Student: The target is antitermination protein Q.

Target sequence: MTCTRINKALSDAFTAHSHWCRTGKSLASSKALMTAITGKDQRKIVPLEEQIEALLCRMASRELILADCIRMEHGAGWQSVARRRSPRTRNFLWLESTTYQKANLLGLTTRHYLAYLARARNEILGGLTQ

Starting minibinder: MSKVSEELIEAYADYAIAILKEGKDFKVERLIGNKEDFERVLEKLKKKLSEEEIKKIEELYEKRMKELEEKEKQ

All structures and binding effects here are computed predictions, not measurements.

What happens with isoleucine in place of the binder's Val4?

Tutor: The starting design has no reliable placement, so valine's contacts are unknown. The replacement is computed to be favorable and becomes the reference, the design that trials build on and are compared with. Ile4 rests against target Glu50, and its extra carbon may help seat the binder.

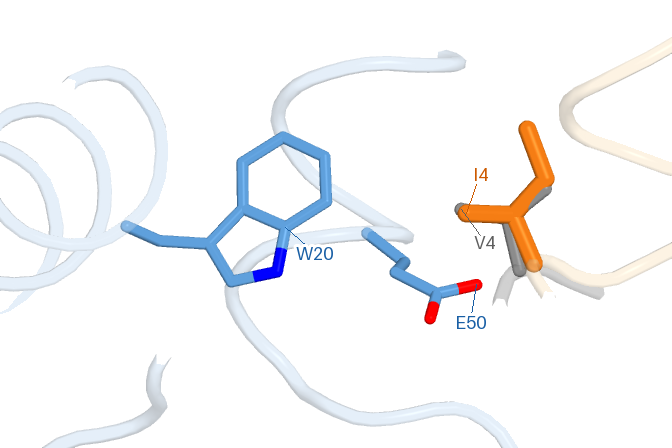
Isoleucine (orange) in place of Val4 (gray), with target Trp20 and Glu50 (blue). In every panel, a dashed line is a polar contact in that particular model; the discussion ignores those that don't recur across predictions.

Student: And lysine in place of Leu8?

Tutor: Leu8, in the binder's first helix, nestles against target Trp20, Glu50, Glu53 and Ala54. The variant is a far poorer predicted binder, with no dependable pose. Despite the nearby glutamates, this spot probably needs nonpolar packing.

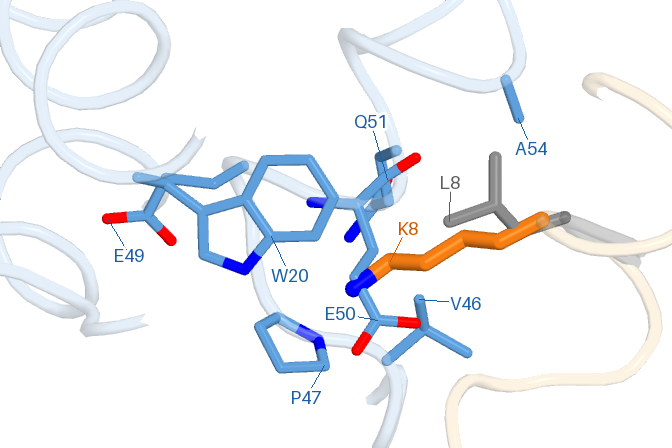
Lysine in place of Leu8, overlaid on the reference pose near target Trp20, Glu50 and Ala54.

Student: What about leucine in place of Asp14?

Tutor: This first-helix aspartate hydrogen-bonds through its backbone to target Ser61. The replacement is computed to be strongly unfavorable, and the placement becomes uncertain. Leucine keeps the same backbone, so that bond alone doesn't explain the result.

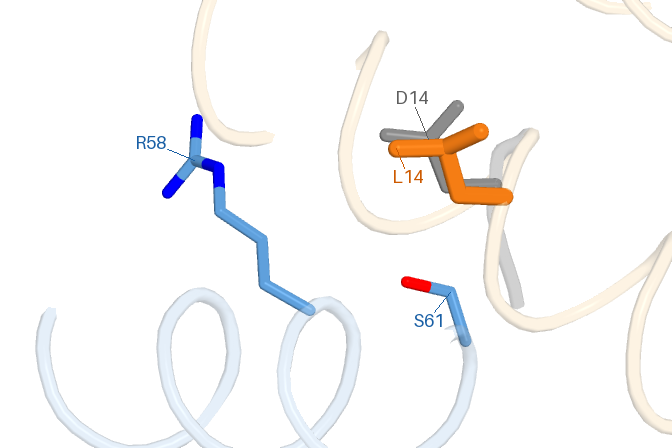
Leucine in place of Asp14, with target Arg58 and Ser61.

Student: How does leucine in place of Glu29 fare?

Tutor: From a binder loop, Glu29 hydrogen-bonds to the backbone and side chain of target Ser80. A much weaker binder is expected. No clear pose emerges, perhaps because leucine's side chain cannot make those bonds.

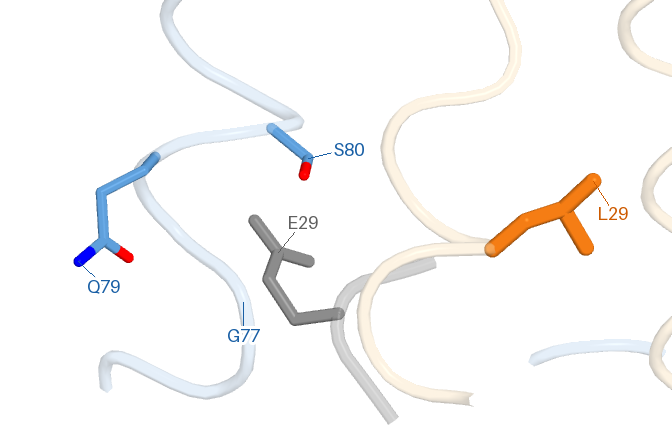
Leucine in place of Glu29, overlaid on the reference pose near target Gly77, Gln79 and Ser80.

Student: Suppose a trial combines tyrosine in place of Ser5, methionine in place of Leu8, aspartate in place of Tyr12 and lysine in place of Glu29?

Tutor: Leu8 and Glu29 make the contacts already described. The backbone of loop residue Ser5 hydrogen-bonds to target Glu50, while first-helix Tyr12 lies against target Cys57 and Glu53, hydrogen-bonding to the latter. The combination is a far poorer predicted binder and cannot be placed reliably. No single replacement can be blamed.

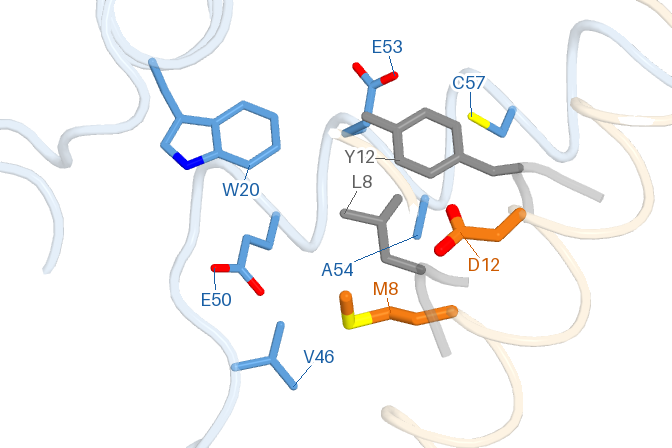
Methionine in place of Leu8 and aspartate in place of Tyr12, with target Trp20, Glu53 and Cys57.

Student: And tyrosine in place of Ala11?

Tutor: Ala11, in the first helix, touches target Ala54. This is computed to be unfavorable, leaving the pose in doubt. A ring may not fit where the helices approach so closely.

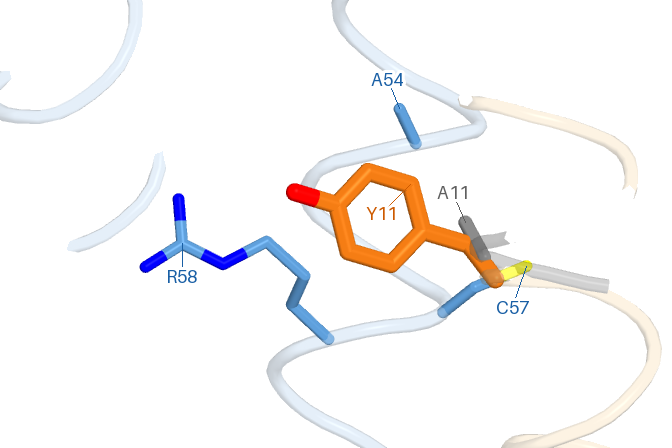
Tyrosine in place of Ala11, with target Ala54, Cys57 and Arg58.

Student: What of aspartate in place of Glu7, valine in place of Ile17, glutamate in place of Asp25 and lysine in place of Arg64, together?

Tutor: First-helix Glu7 forms a salt bridge with target Arg58, and third-helix Arg64 sits near the similarly charged target Arg83. Binder Ile17 and Asp25 make no lasting contact. The result is a better predicted binder, so all four enter the reference. Asp7 keeps the bridge and adds a backbone hydrogen bond to Arg58, while the other three have no steady partner. The added bond or reduced repulsion could help, but neither is isolated.

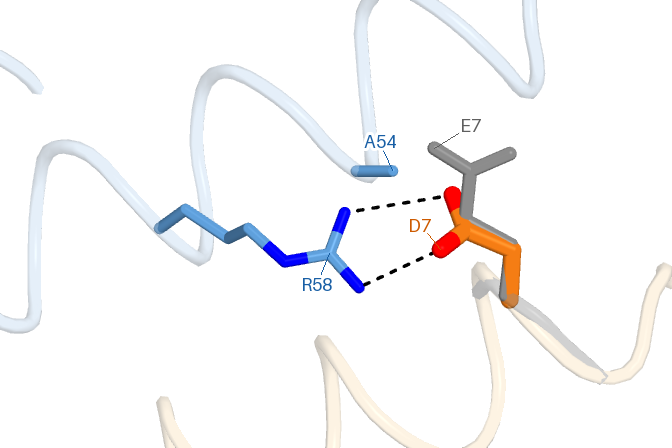
Aspartate in place of Glu7, with target Ala54 and Arg58.

Student: What does glutamate in place of Tyr15 do?

Tutor: Tyr15, in the first helix, covers target Cys57 and Ala60. The variant is expected to be a weaker binder. Glutamate keeps those contacts and pairs with target Arg71, but binder Ile19 and Arg30 lose their packing on target Arg84 and Trp20, respectively. The new salt bridge apparently cannot substitute for the ring.

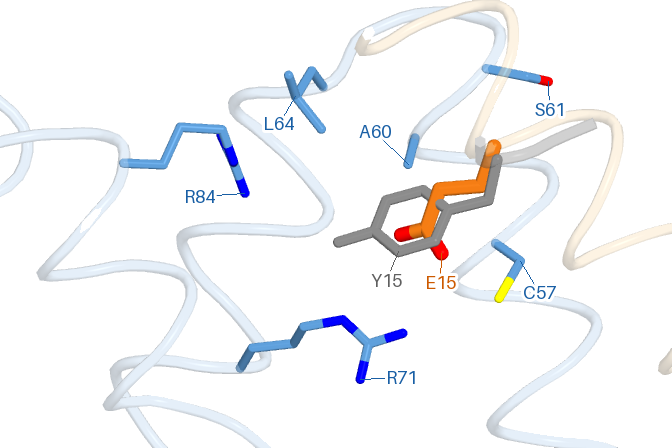
Glutamate in place of Tyr15, with target Cys57, Ala60 and Arg71.

Student: And tyrosine in place of Lys24?

Tutor: This binder loop lysine leans on target Arg84. The replacement is computed to be favorable and joins the reference. Tyr24 reaches both Leu64 and Arg84 on the target, and binder Ser5 gains a hydrogen bond to target Glu50. The ring plausibly offers broader packing without putting a positive charge beside arginine.

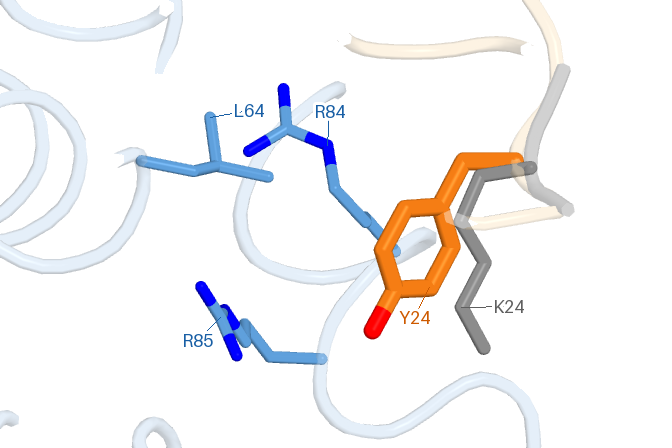
Tyrosine in place of Lys24, with target Leu64, Arg84 and Arg85.

Student: On this reference, what about glutamate in place of Tyr15?

Tutor: Here Tyr15 hydrogen-bonds to target Arg84 besides covering Cys57 and Ala60. The variant is a far poorer predicted binder. Glutamate again bridges to target Arg71, but binder Ile19 leaves Arg84, and Ser5 loses contacts with target Val46 and Glu50. Tyrosine may support the packing around it.

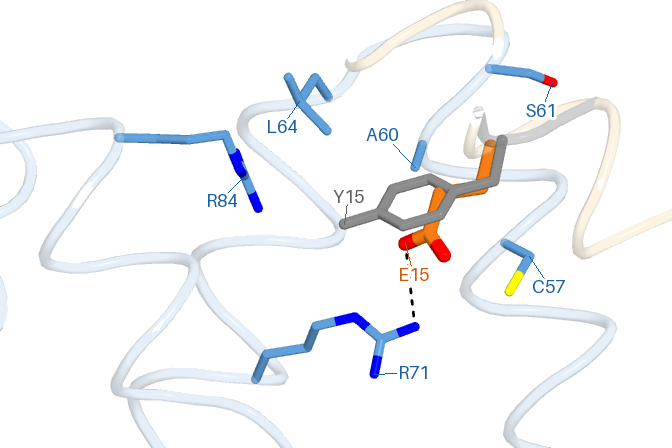
Glutamate in place of Tyr15, with target Cys57, Arg71 and Arg84.

Student: How about asparagine in place of Ile19?

Tutor: Ile19, in the first helix, presses against target Leu64 and Arg84. This is computed to be strongly unfavorable. Asparagine hydrogen-bonds to Arg84 but gives up the nonpolar packing, which seems to matter more.

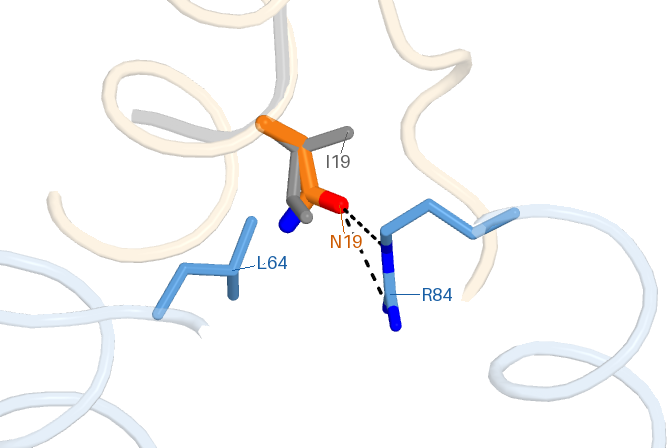
Asparagine in place of Ile19, with target Leu64 and Arg84.

Student: And lysine in place of Glu10?

Tutor: Glu10, on the same helix, only grazes target Arg58. Predicted binding is essentially unchanged, and the reference stays. Lysine finds no regular partner, suggesting a peripheral position.

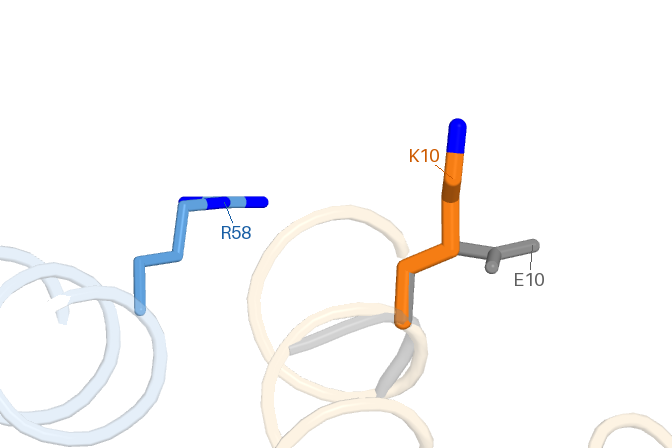
Lysine in place of Glu10, with target Arg58.

Student: What happens with tryptophan in place of Leu8?

Tutor: Leucine still sits among target Trp20, Glu50, Glu53 and Ala54. A much weaker binder is expected, with no trustworthy pose. Taken with the lysine trial, this suggests that size matters here as well as nonpolar character.

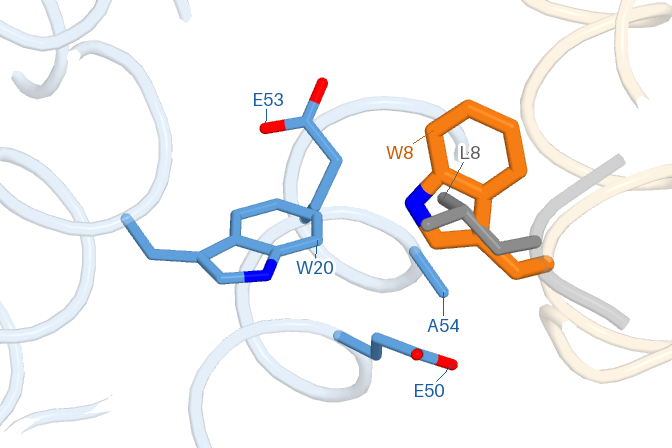
Tryptophan in place of Leu8, with target Trp20, Glu50, Glu53 and Ala54.

Student: And tyrosine in place of Arg30?

Tutor: This binder loop arginine lies against target Trp20 and Gly24. The replacement is computed to be unfavorable. Tyrosine touches target Gly77 instead, which probably fails to make up for leaving Trp20.

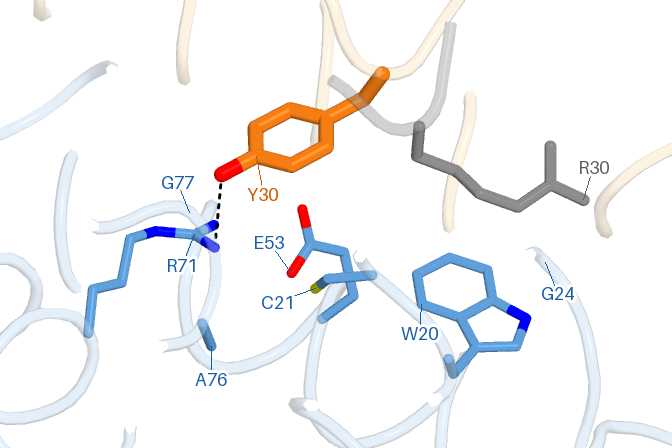
Tyrosine in place of Arg30, with target Trp20, Gly24 and Gly77.

Student: What about tryptophan in place of Ile19?

Tutor: Isoleucine's partners remain target Leu64 and Arg84. Tryptophan makes a far poorer predicted binder. It meets target Ser80 and Arg84 but, like asparagine, misses Leu64, so a close fit to that leucine appears important.

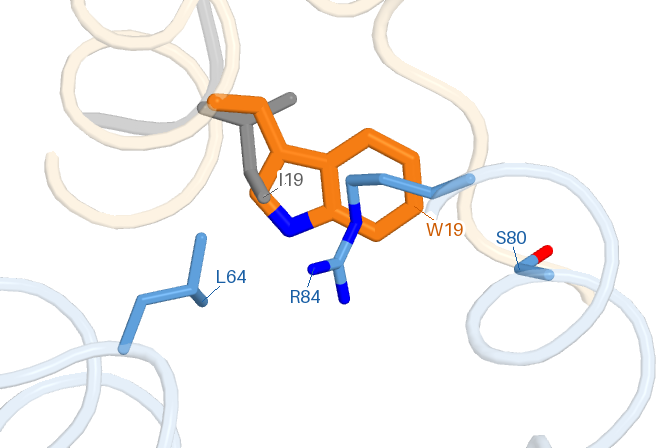
Tryptophan in place of Ile19, with target Leu64, Ser80 and Arg84.

Student: How does alanine in place of Tyr15 fare?

Tutor: The tyrosine contacts target Cys57, Ala60 and Arg84. Trimming it is computed to be strongly unfavorable. Alanine keeps only Cys57 of these, adding a backbone hydrogen bond to target Ser61. As with glutamate, binder Ile19 loses Arg84, again implying that the ring supports its neighbors.

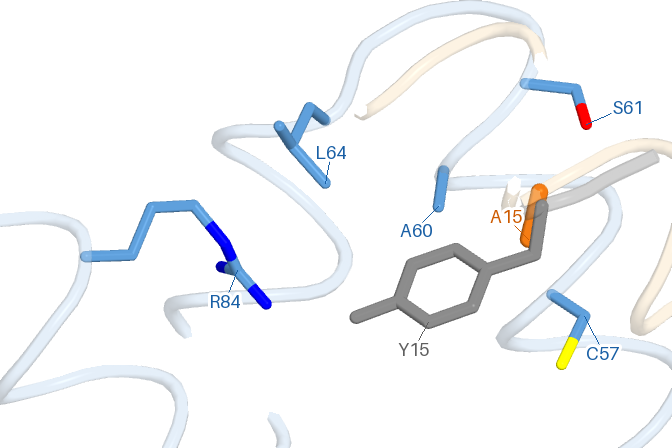
Alanine in place of Tyr15, with target Cys57, Ala60, Ser61 and Arg84.

Student: And aspartate in place of Lys27?

Tutor: This binder loop lysine puts a positive charge near target Arg83. Predicted binding is about the same, so the reference keeps lysine. Aspartate bridges to Arg83 and hydrogen-bonds to target Ser80, but packing lost elsewhere, on target Val46 and Arg58, may offset those gains.

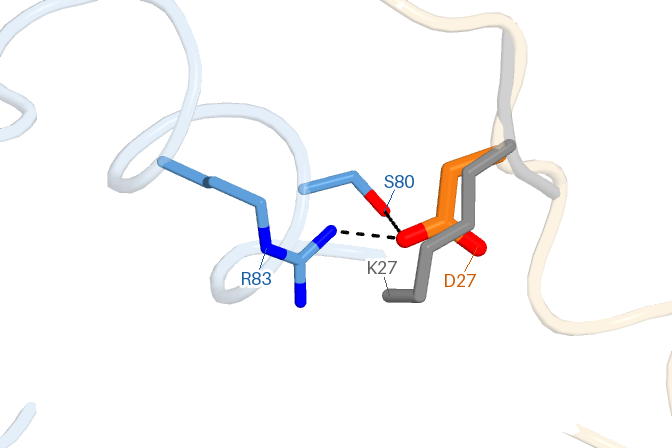
Aspartate in place of Lys27, with target Ser80 and Arg83.

Student: What about glutamate in place of the binder's Lys64?

Tutor: In the current reference, this third-helix lysine is also close to target Arg83. The variant is expected to be a stronger binder and becomes the reference. Glu64 forms a salt bridge with Arg83, so turning repulsion into attraction is the likely benefit. Binder Glu29 also gains contacts with target Cys21, Arg22 and Gly77.

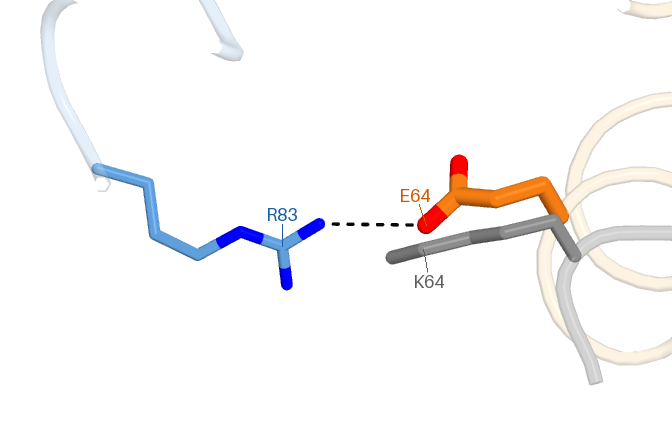
Glutamate in place of Lys64, with target Arg83.

Student: Which design is best overall?

Tutor: That one, a far better predicted binder than the start, with a confidently modeled interface. It carries forward Ile4, Asp7, Val17, Tyr24, Glu25 and Glu64.

Final sequence: MSKISEDLIEAYADYAVAILKEGYEFKVERLIGNKEDFERVLEKLKKKLSEEEIKKIEELYEKEMKELEEKEKQ

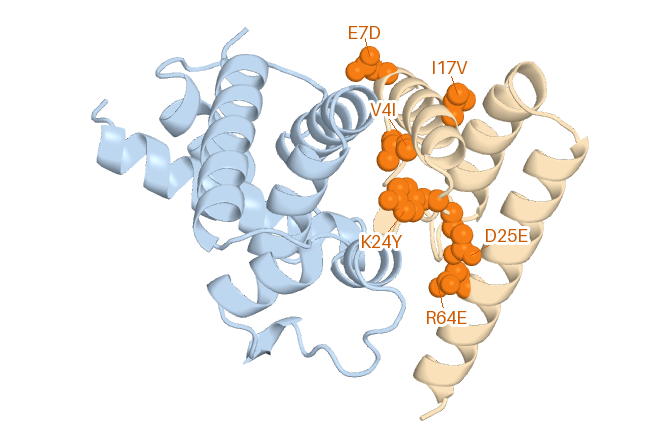
The final complex, with the target pale blue, the binder pale orange and side chains that differ from the start as orange spheres.

Student: What does this target want from a binder?

Tutor: The predictions favor closely fitted packing in and around the binder's first helix: isoleucine at 4 and leucine at 8 against target Trp20 and Glu50, a small residue at 11, and tyrosine at 15 over target Cys57 and Ala60. Binder Tyr12 lies alongside, though its contribution is never isolated. Isoleucine at 19 and tyrosine at 24 suit target Leu64 and Arg84.

Around this core, they favor acidic side chains at 7 and 64, facing target Arg58 and Arg83, a hydrogen-bonding glutamate at 29, and arginine at 30 against target Trp20. They argue against bulky rings at 8, 11 or 19, and against trading the packing at 8, 15 or 19 for a charge or a hydrogen bond.